# Reshaping a minibinder for a sugar transporter subunit

The target is PTS sugar transporter subunit IIA from Coprobacillaceae.

Target sequence, possibly a single domain: MENHMEDKIINLECIHLDLSVTSKEELLERLSKEAVQVGAGDSSESILEDLWNREKELPTAVGKGIAIPHCRSKSIKSSKLLFYRLKQDIDWDVNEKINLVFAILTPDSGNNQHLVLLSKLSRHLLRKDFLEMLKNSSKEEIINKIKEIIGE

Starting binder: MKREEMPREAREEFVKIMKELGFDYSPDEEDYNGEFAFRIFFNFYVDFGKEIAIKELRKLLKAVQQ

Backbone model:
């Protein structure tokens, strides 16, 4: 088993604090490009399309100011989890203001990993202390906590 | 599954599980945990189907009880 940066689900490049974007569309466009940069896949266009296709099934805002855009597709070569803390709230859906984003990108063959990531994250996102840590902590503190949650 | 049918079926199943586990669910803005649990359940339902979504909702609600 090789330990490459591409094999890790999250690294410091996946964490984006105090990001200035004005819309859901702009966020997903940045997310798709950053997914390529961190090694999730080779085509930002294909990843963006897959993210939008999943959003059209059921918007991924989950309350508490959180959205969890995600896709499981052949466009993804290596599972990645990206985190964004937004400088200003953006509209995700009607009446859904968002300031925290977790993006889950998994290969089509990675069915169990998508489930595991969503399951582990959702249980911690219930907790106010975790949400406050995400809003107020440094990039290093945040990645250390996320790695602990997902077992990396 | 049609969008219209999916939300209604999923809502009925969510309410059934909440009642079974003794949760007094009230979906308003002040109860973010109830709304969060509901939306997470829907996402599991869309991604993995009914049986997995039920299993994951039960895990989520047990974490709340701890």
């Amino acid at each position: 088993m090789e330990n490459h940066m591409e094999d890790k689900i999250i690294n410091l490049e996946c964490i984006h604090l105090d990001l200035s974007v004005t819309s859901k569309e702009e966020l997903l466009e940045r997310l798709s490009k950053e997914a390529v940069q961190v090694g999730a896949g080779d085509s930002s266009e294909s990843i963006l399309e897959d993210l939008w296709n999943r959003e059209k099934e059921l918007p991924t805002a989950v309350g508490k100011g959180i959205a969890i855009p995600h896709c499981r597709s052949k466009s993804i070569k290596s599972s990645k989890l990206l985190f964004y803390r937004l400088k200003q709230d953006i509209d995700w859906d009607v009446n859904e203001k968002i300031n925290l984003v977790f993006a889950i990108l998994t290969p089509d063959s990675g069915n169990n990993q998508h489930l595991v990531l969503l399951s582990k994250l959702s249980r911690h996102l219930l907790r106010k202390d975790f949400l406050e840590m995400l809003k107020n902590s440094s990039k290093e503190e945040i990645i250390n906590k996320i790695k602990e949650i997902i077992g990396e | 599954m049609k969008r219209e049918e999916m939300p209604r079926e999923a809502r009925e199943e969510f309410v059934k599980i909440m009642k079974e586990l003794g949760f007094d669910y009230s979906p308003d803005e002040e109860d973010y945990n109830g709304e969060f649990a509901f939306r997470i359940f829907f996402n599991f339902y869309v991604d993995f189907g009914k049986e997995i979504a039920i299993k994951e909702l039960r895990k989520l609600l047990k974490a709340v009880q701890q």

Every structure and binding outcome here is computed, and none has been measured.

## 1. What do Tyr32→Trp, Asn33→Leu and Ala63→Glu do for the binder?

Computed binding holds steady, so the starting binder remains the working design. On helix 2, Trp32 reaches target Leu126, but Leu33 loses a hydrogen bond to target Lys64. On helix 3, Glu63 adds a salt bridge to target Arg123. Gains and losses may cancel.

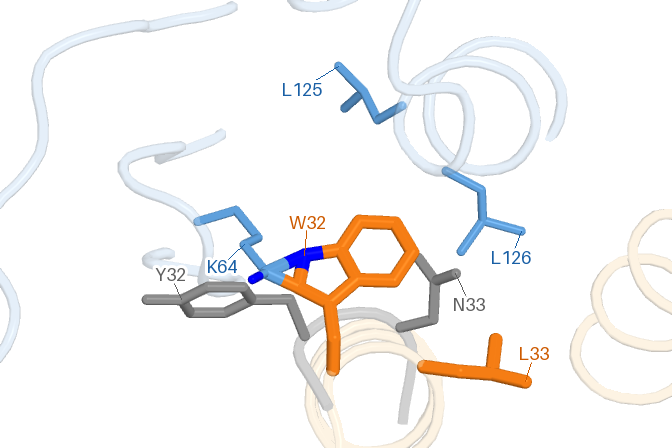
Tyr32→Trp and Asn33→Leu near target Lys64 and Leu126, with old side chains gray, new ones orange and target residues blue. Throughout, dashed lines are the polar contacts of just the one model drawn; the discussion ignores those that don't recur across predictions.

## 2. How about Tyr32→Glu, Asn43→Gln and Phe48→Tyr?

This mutant ranks higher and becomes the working design. Along helix 2, Glu32 still touches target Lys64. The longer Gln43 keeps a hydrogen bond to target Arg54 and adds one to the target's Pro59 backbone. Tyr48, with its new hydroxyl, bonds to target Arg72, His114 and the Leu115 backbone, although binder Asp47 loses its His114 bond. The extra polar contacts plausibly help, but no substitution is tested alone.

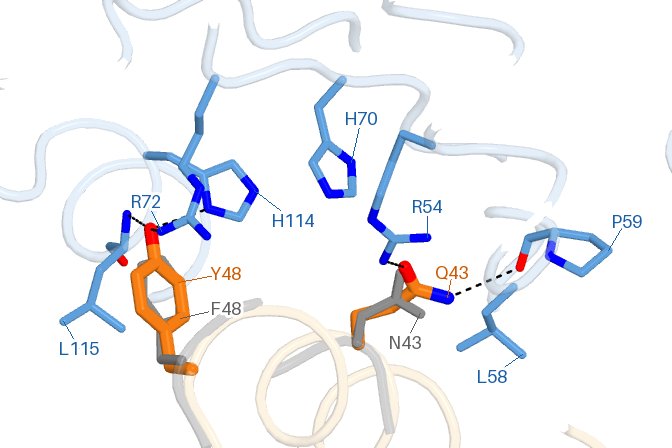
Asn43→Gln and Phe48→Tyr with target Arg54, Pro59, Arg72 and His114.

## 3. Do Arg11→Glu, Asn33→Asp and Val46→Tyr matter?

The ranking barely moves, and the working design stays. Asp33 forms a salt bridge with target Lys64, while Tyr46 on helix 2 lies against target Arg54 and hydrogen-bonds to Glu57. Position 11, on helix 1, has no steady target contact. The contacts leave the tie unexplained.

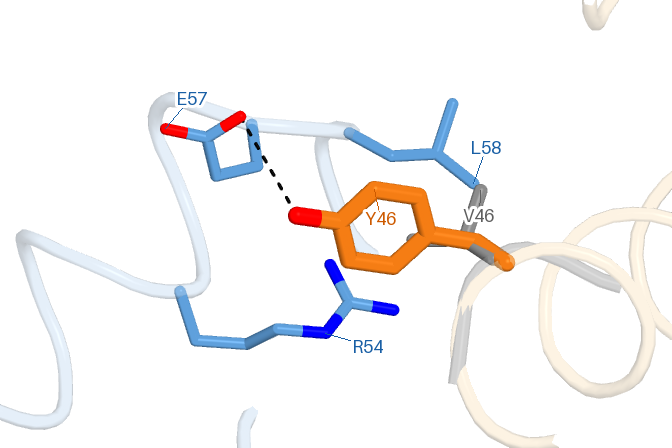
Val46→Tyr beside target Arg54, Glu57 and Leu58.

## 4. What follows from Arg3→Phe, Arg39→Asn and Leu60→Ser?

Computed binding goes down, and the mutant is dropped. Neutral Asn39 on helix 2 gives up the salt bridge to target Glu96, and small Ser60 on helix 3 no longer reaches target Leu126. Either loss could matter, whereas binder Arg3 only grazes the target to begin with.

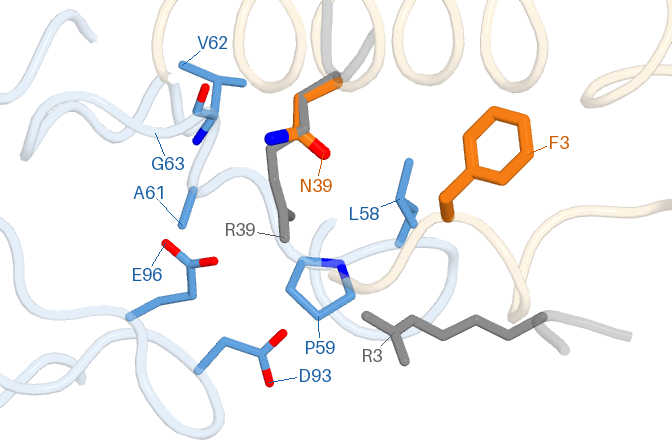
Arg39→Asn and Arg3→Phe with target Leu58, Val62 and Glu96.

## 5. And Arg8→Ala, Asn33→Asp and Arg39→Lys?

The score is essentially level, so nothing carries forward. Lys39 preserves arginine's contacts with target Val62 and Glu96, suggesting that either long, positive side chain serves. Asp33 again pairs with target Lys64, and position 8 on helix 1 stays off the interface.

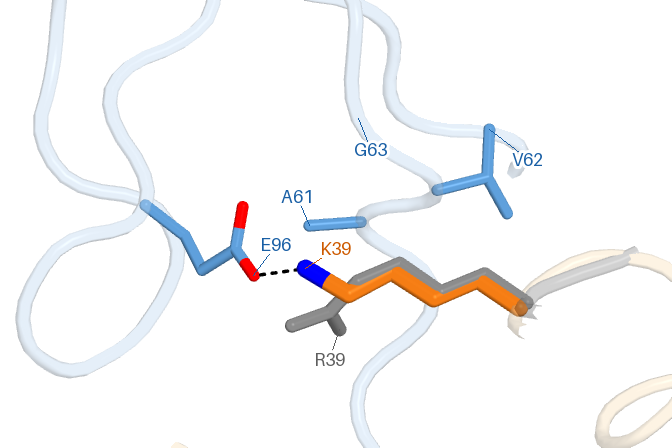
Arg39→Lys near target Val62 and Glu96.

## 6. Where do Glu32→Phe, Phe44→Met and Asp47→Ala lead?

They are expected to reduce affinity and are discarded. On helix 2, Ala47 forfeits aspartate's salt bridge to target Arg54 and hydrogen bond to target His70, a likely cost. Phe32 also leaves target Lys64, while Met44 keeps phenylalanine's partners, target Leu115, Leu118 and Ser119.

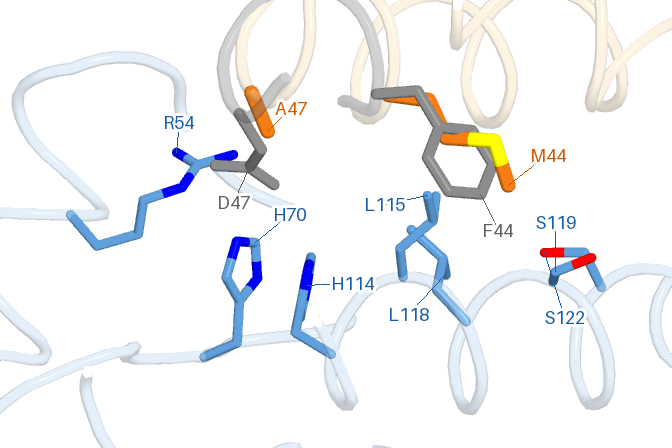
Phe44→Met and Asp47→Ala with target Arg54, His70, Leu115 and Leu118.

## 7. How do Glu32→Trp, Ile40→Val and Gln43→Met fare?

The mutant ranks lower than the working design. Met43 settles against target Thr60, Ile68, His70 and Leu118 but loses both of glutamine's hydrogen bonds, which hydrophobic contact may not repay. Val40 still meets target Val62 and Ser122, and Trp32 loses touch with target Lys64.

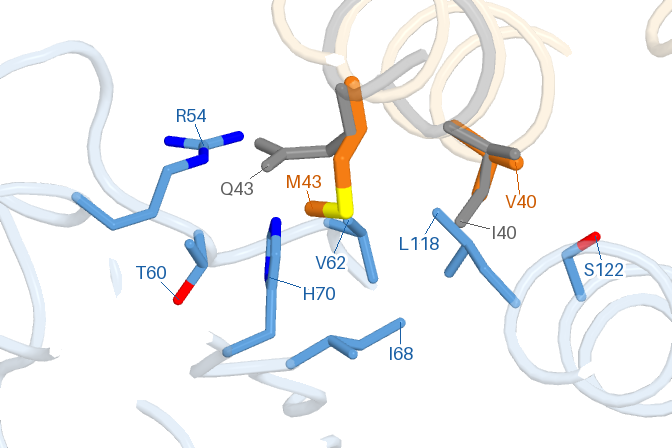
Gln43→Met and Ile40→Val with target Arg54, Val62, His70 and Ser122.

## 8. What comes of Arg39→Lys, Val46→Tyr and Tyr48→Phe?

Predicted affinity is about the same, leaving the working design in place. Lys39 holds target Glu96 and Tyr46 bonds to target Glu57, but Phe48 sheds tyrosine's hydrogen bonds while staying against target His114 and Leu115. One change may offset another.

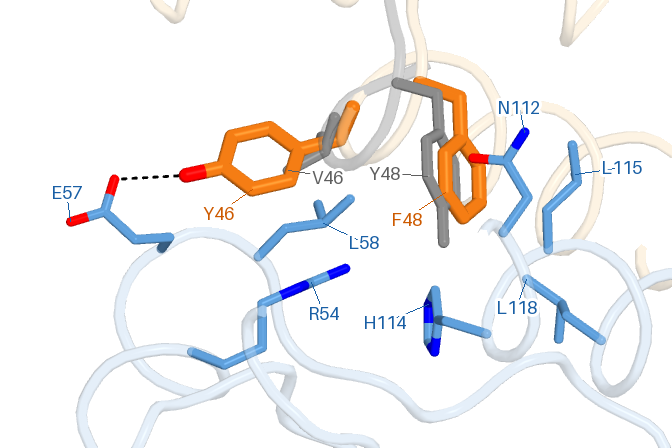
Tyr48→Phe and Val46→Tyr with target Glu57, His114 and Leu115.

## 9. Do Phe42→Trp, Tyr48→Asp and Glu56→His shift the ranking?

Hardly, and none is kept. Trp42 covers target Leu58 as phenylalanine does. Asp48 forms a salt bridge to target Arg72 and retains a bond to target His114, perhaps compensating for the missing ring. On helix 3, His56 preserves the hydrogen bond to target Ser119.

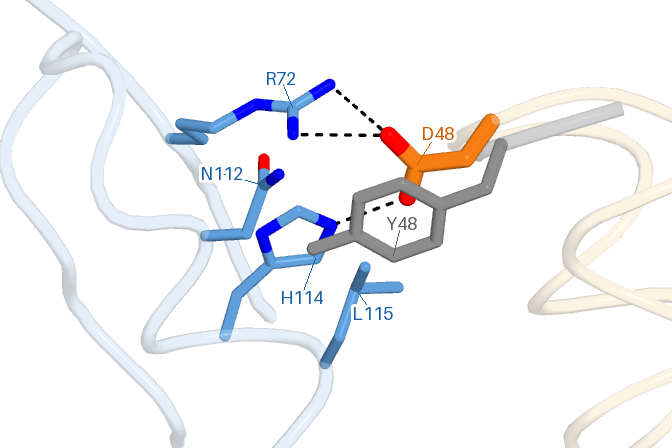
Tyr48→Asp beside target Arg72, His114 and Leu115.

## 10. What about Asn33→Asp, Val46→Tyr and Ala63→Val?

This mutant roughly ties with the working design, which stays. Tyr46 again engages target Glu57, and Asp33 pairs with target Lys64 but slips off target Leu126. Val63, though bulkier than alanine, still touches only target Arg123.

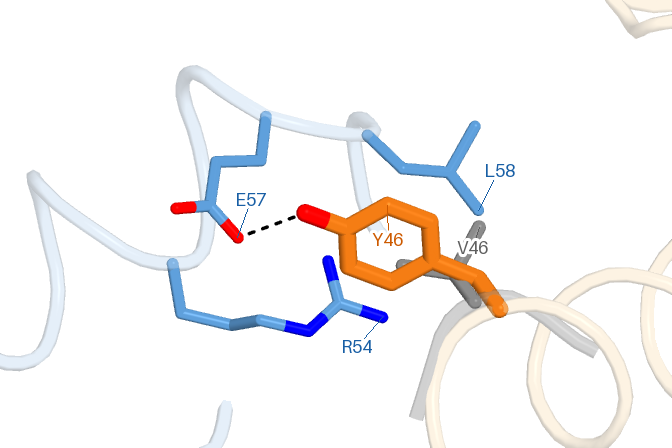
Val46→Tyr with target Arg54, Glu57 and Leu58.

## 11. What happens with Gly34→Glu, Arg39→Lys and Val46→Tyr?

Computed binding goes up, and all three enter the working design. Lys39 keeps the bridge to target Glu96. Where valine touches only target Leu58, Tyr46 also spans target Arg54 and Glu57. Glu34 makes no steady target contact, but replacing flexible glycine may stabilize helix 2. That remains an inference, since mutant 8, which shares Lys39 and Tyr46, differs at both 34 and 48.

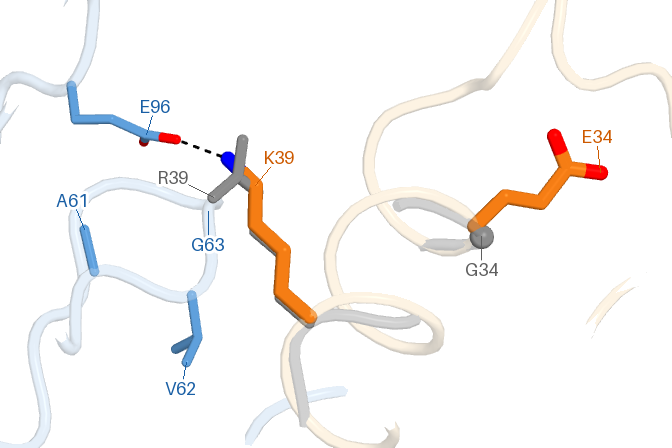
Arg39→Lys and Gly34→Glu with target Val62 and Glu96.

## 12. How does the binder take Phe36→Glu, Tyr48→Leu and Glu56→Val?

The mutant ranks far lower and is dropped. Its placement on the target is too uncertain to read new contacts. In the working design, Phe36 on helix 2 nestles among target Val62, Lys64, Ser122, Leu125 and Leu126. A charge in that largely hydrophobic patch is probably costly, though the other substitutions also remove hydrogen-bonding groups.

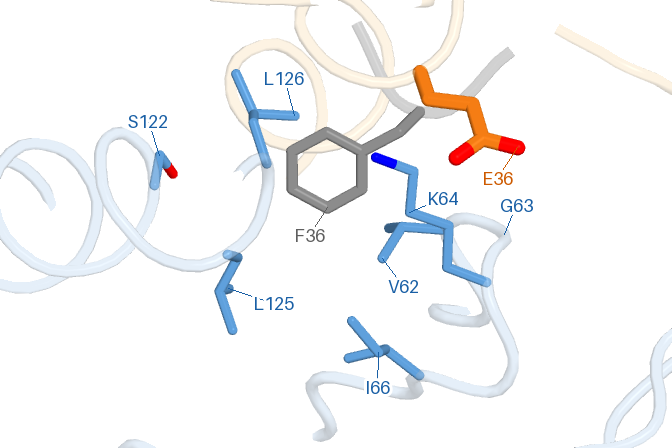
Phe36→Glu with target Val62, Leu125 and Leu126.

## 13. What is the effect of Glu35→Ala, Lys39→Tyr and Gln43→Phe?

The result is inferior by the score and is set aside. Ala35 removes a negative charge near target Glu96, but Tyr39 trades the salt bridge there for a hydrogen bond. Phe43 packs broadly yet loses the bonds to target Arg54 and Pro59. As in mutant 7, this position seems to prefer an amide.

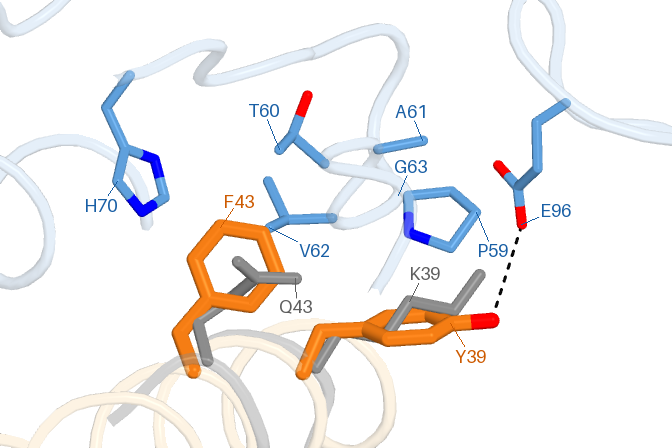
Gln43→Phe and Lys39→Tyr with target Pro59, Val62, His70 and Glu96.

## 14. Where do Phe36→Asn, Tyr46→Glu and Val64→Trp land?

They rank below the working design. Asn36 bonds to the target's Val62 backbone but no longer reaches target Ser122 or Leu125, again suggesting a need for hydrophobic bulk. Glu46 may also repel target Glu57. Trp64, on helix 3, gains contact with target Leu126, apparently too little to compensate.

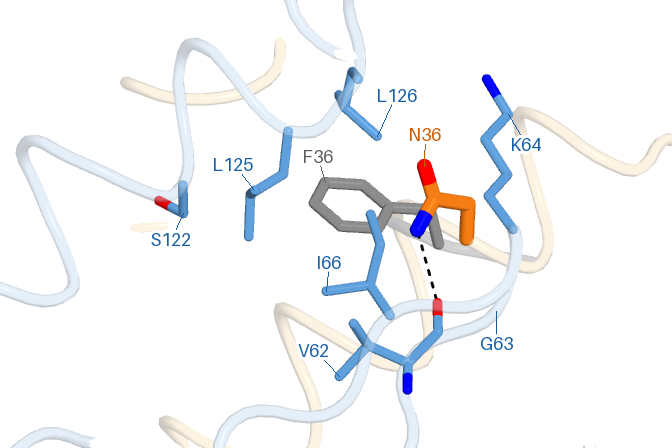
Phe36→Asn among target Val62, Ser122, Leu125 and Leu126.

## 15. Do Asn33→Asp, Glu35→Ala and Glu56→His change anything?

Computed binding is little changed, and the working design stands. Asp33 pairs with target Lys64, Ala35 removes the like charge beside target Glu96, and His56 keeps contact with target Leu115 and Ser119. Tidier electrostatics bring no evident reward here.

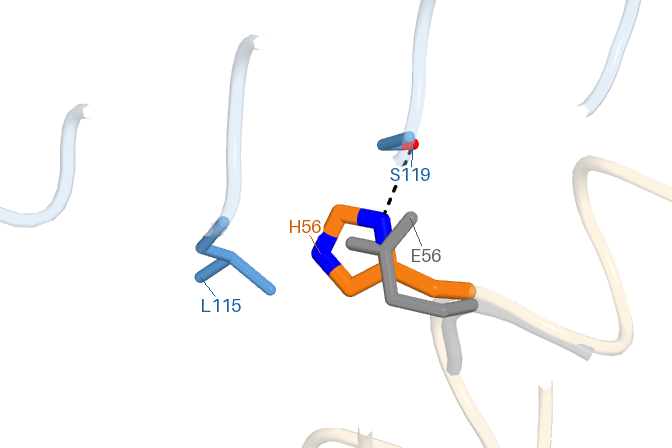
Glu56→His beside target Leu115 and Ser119.

## 16. How do Phe42→Trp, Leu60→Asp and Val64→Phe compare?

This set is expected to reduce affinity and is not kept. Asp60 hydrogen-bonds to target Ser122 but abandons leucine's contacts with target Arg123 and Leu126. Trp42 stays on target Leu58, and Phe64 reaches target Leu126. Together with mutant 4, this suggests that short, polar side chains suit position 60 poorly.

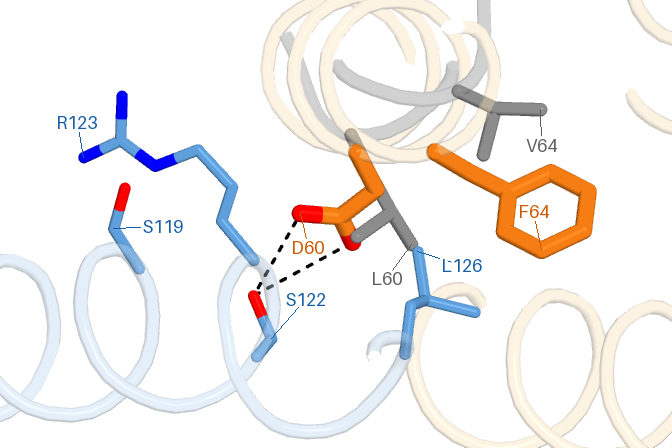
Leu60→Asp and Val64→Phe with target Ser122, Arg123 and Leu126.

## 17. What do Phe44→Leu, Tyr48→Trp and Glu56→Ile bring?

The mutant scores about even and is not adopted. Leu44 retains only target Leu118, while Trp48 spreads over target Arg72, Asn112, His114 and Leu115, and Ile56 rests against target Leu115 and Ser119. Their packing may offset the hydrogen bonds lost at 48 and 56.

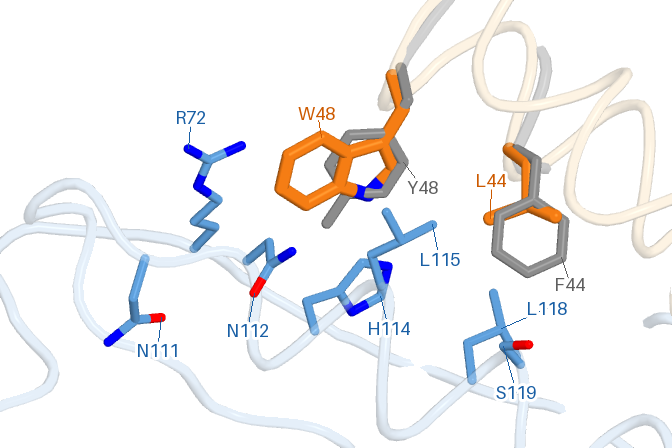
Tyr48→Trp and Phe44→Leu with target Arg72, His114, Leu115 and Leu118.

## What does this target want from a binder?

The best design overall is mutant 11, which ranks above the start and has a confidently predicted interface. It carries Tyr32→Glu, Gly34→Glu, Arg39→Lys, Asn43→Gln, Val46→Tyr and Phe48→Tyr.

Final binder: MKREEMPREAREEFVKIMKELGFDYSPDEEDENEEFAFKIFFQFYYDYGKEIAIKELRKLLKAVQQ

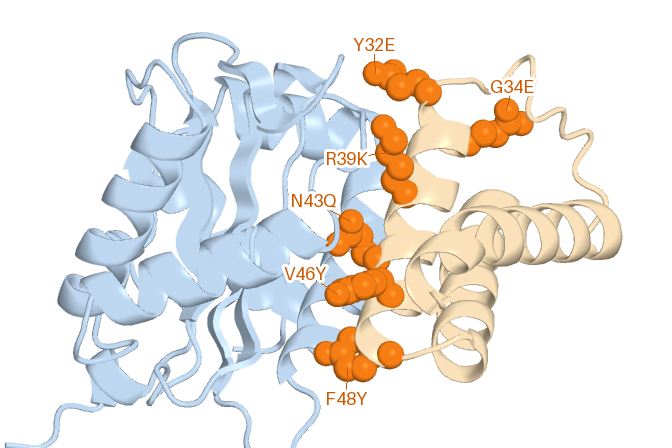
The final complex, with the target pale blue, the binder pale orange and changed side chains as orange spheres.

Binder helix 2 carries most of the interface, supported by helix 3. Because substitutions come in groups, each preference is an inference. The predictions favor hydrophobic Phe36 and Leu60 around target Leu126, with nonpolar residues at 40 and 44 alongside. They also favor matched polar partners: lysine or arginine at 39 for target Glu96, Gln43 for target Arg54 and the Pro59 backbone, and Asp47 for target Arg54 and His70.

Tyrosines at binder positions 46 and 48 and glutamate at 34 belong to the best combination, although 48, like 33 and 56, accepts varied side chains. The predictions argue against polar replacements at 36 or 60, hydrophobic ones at 43, and removing the charge at 39 or 47.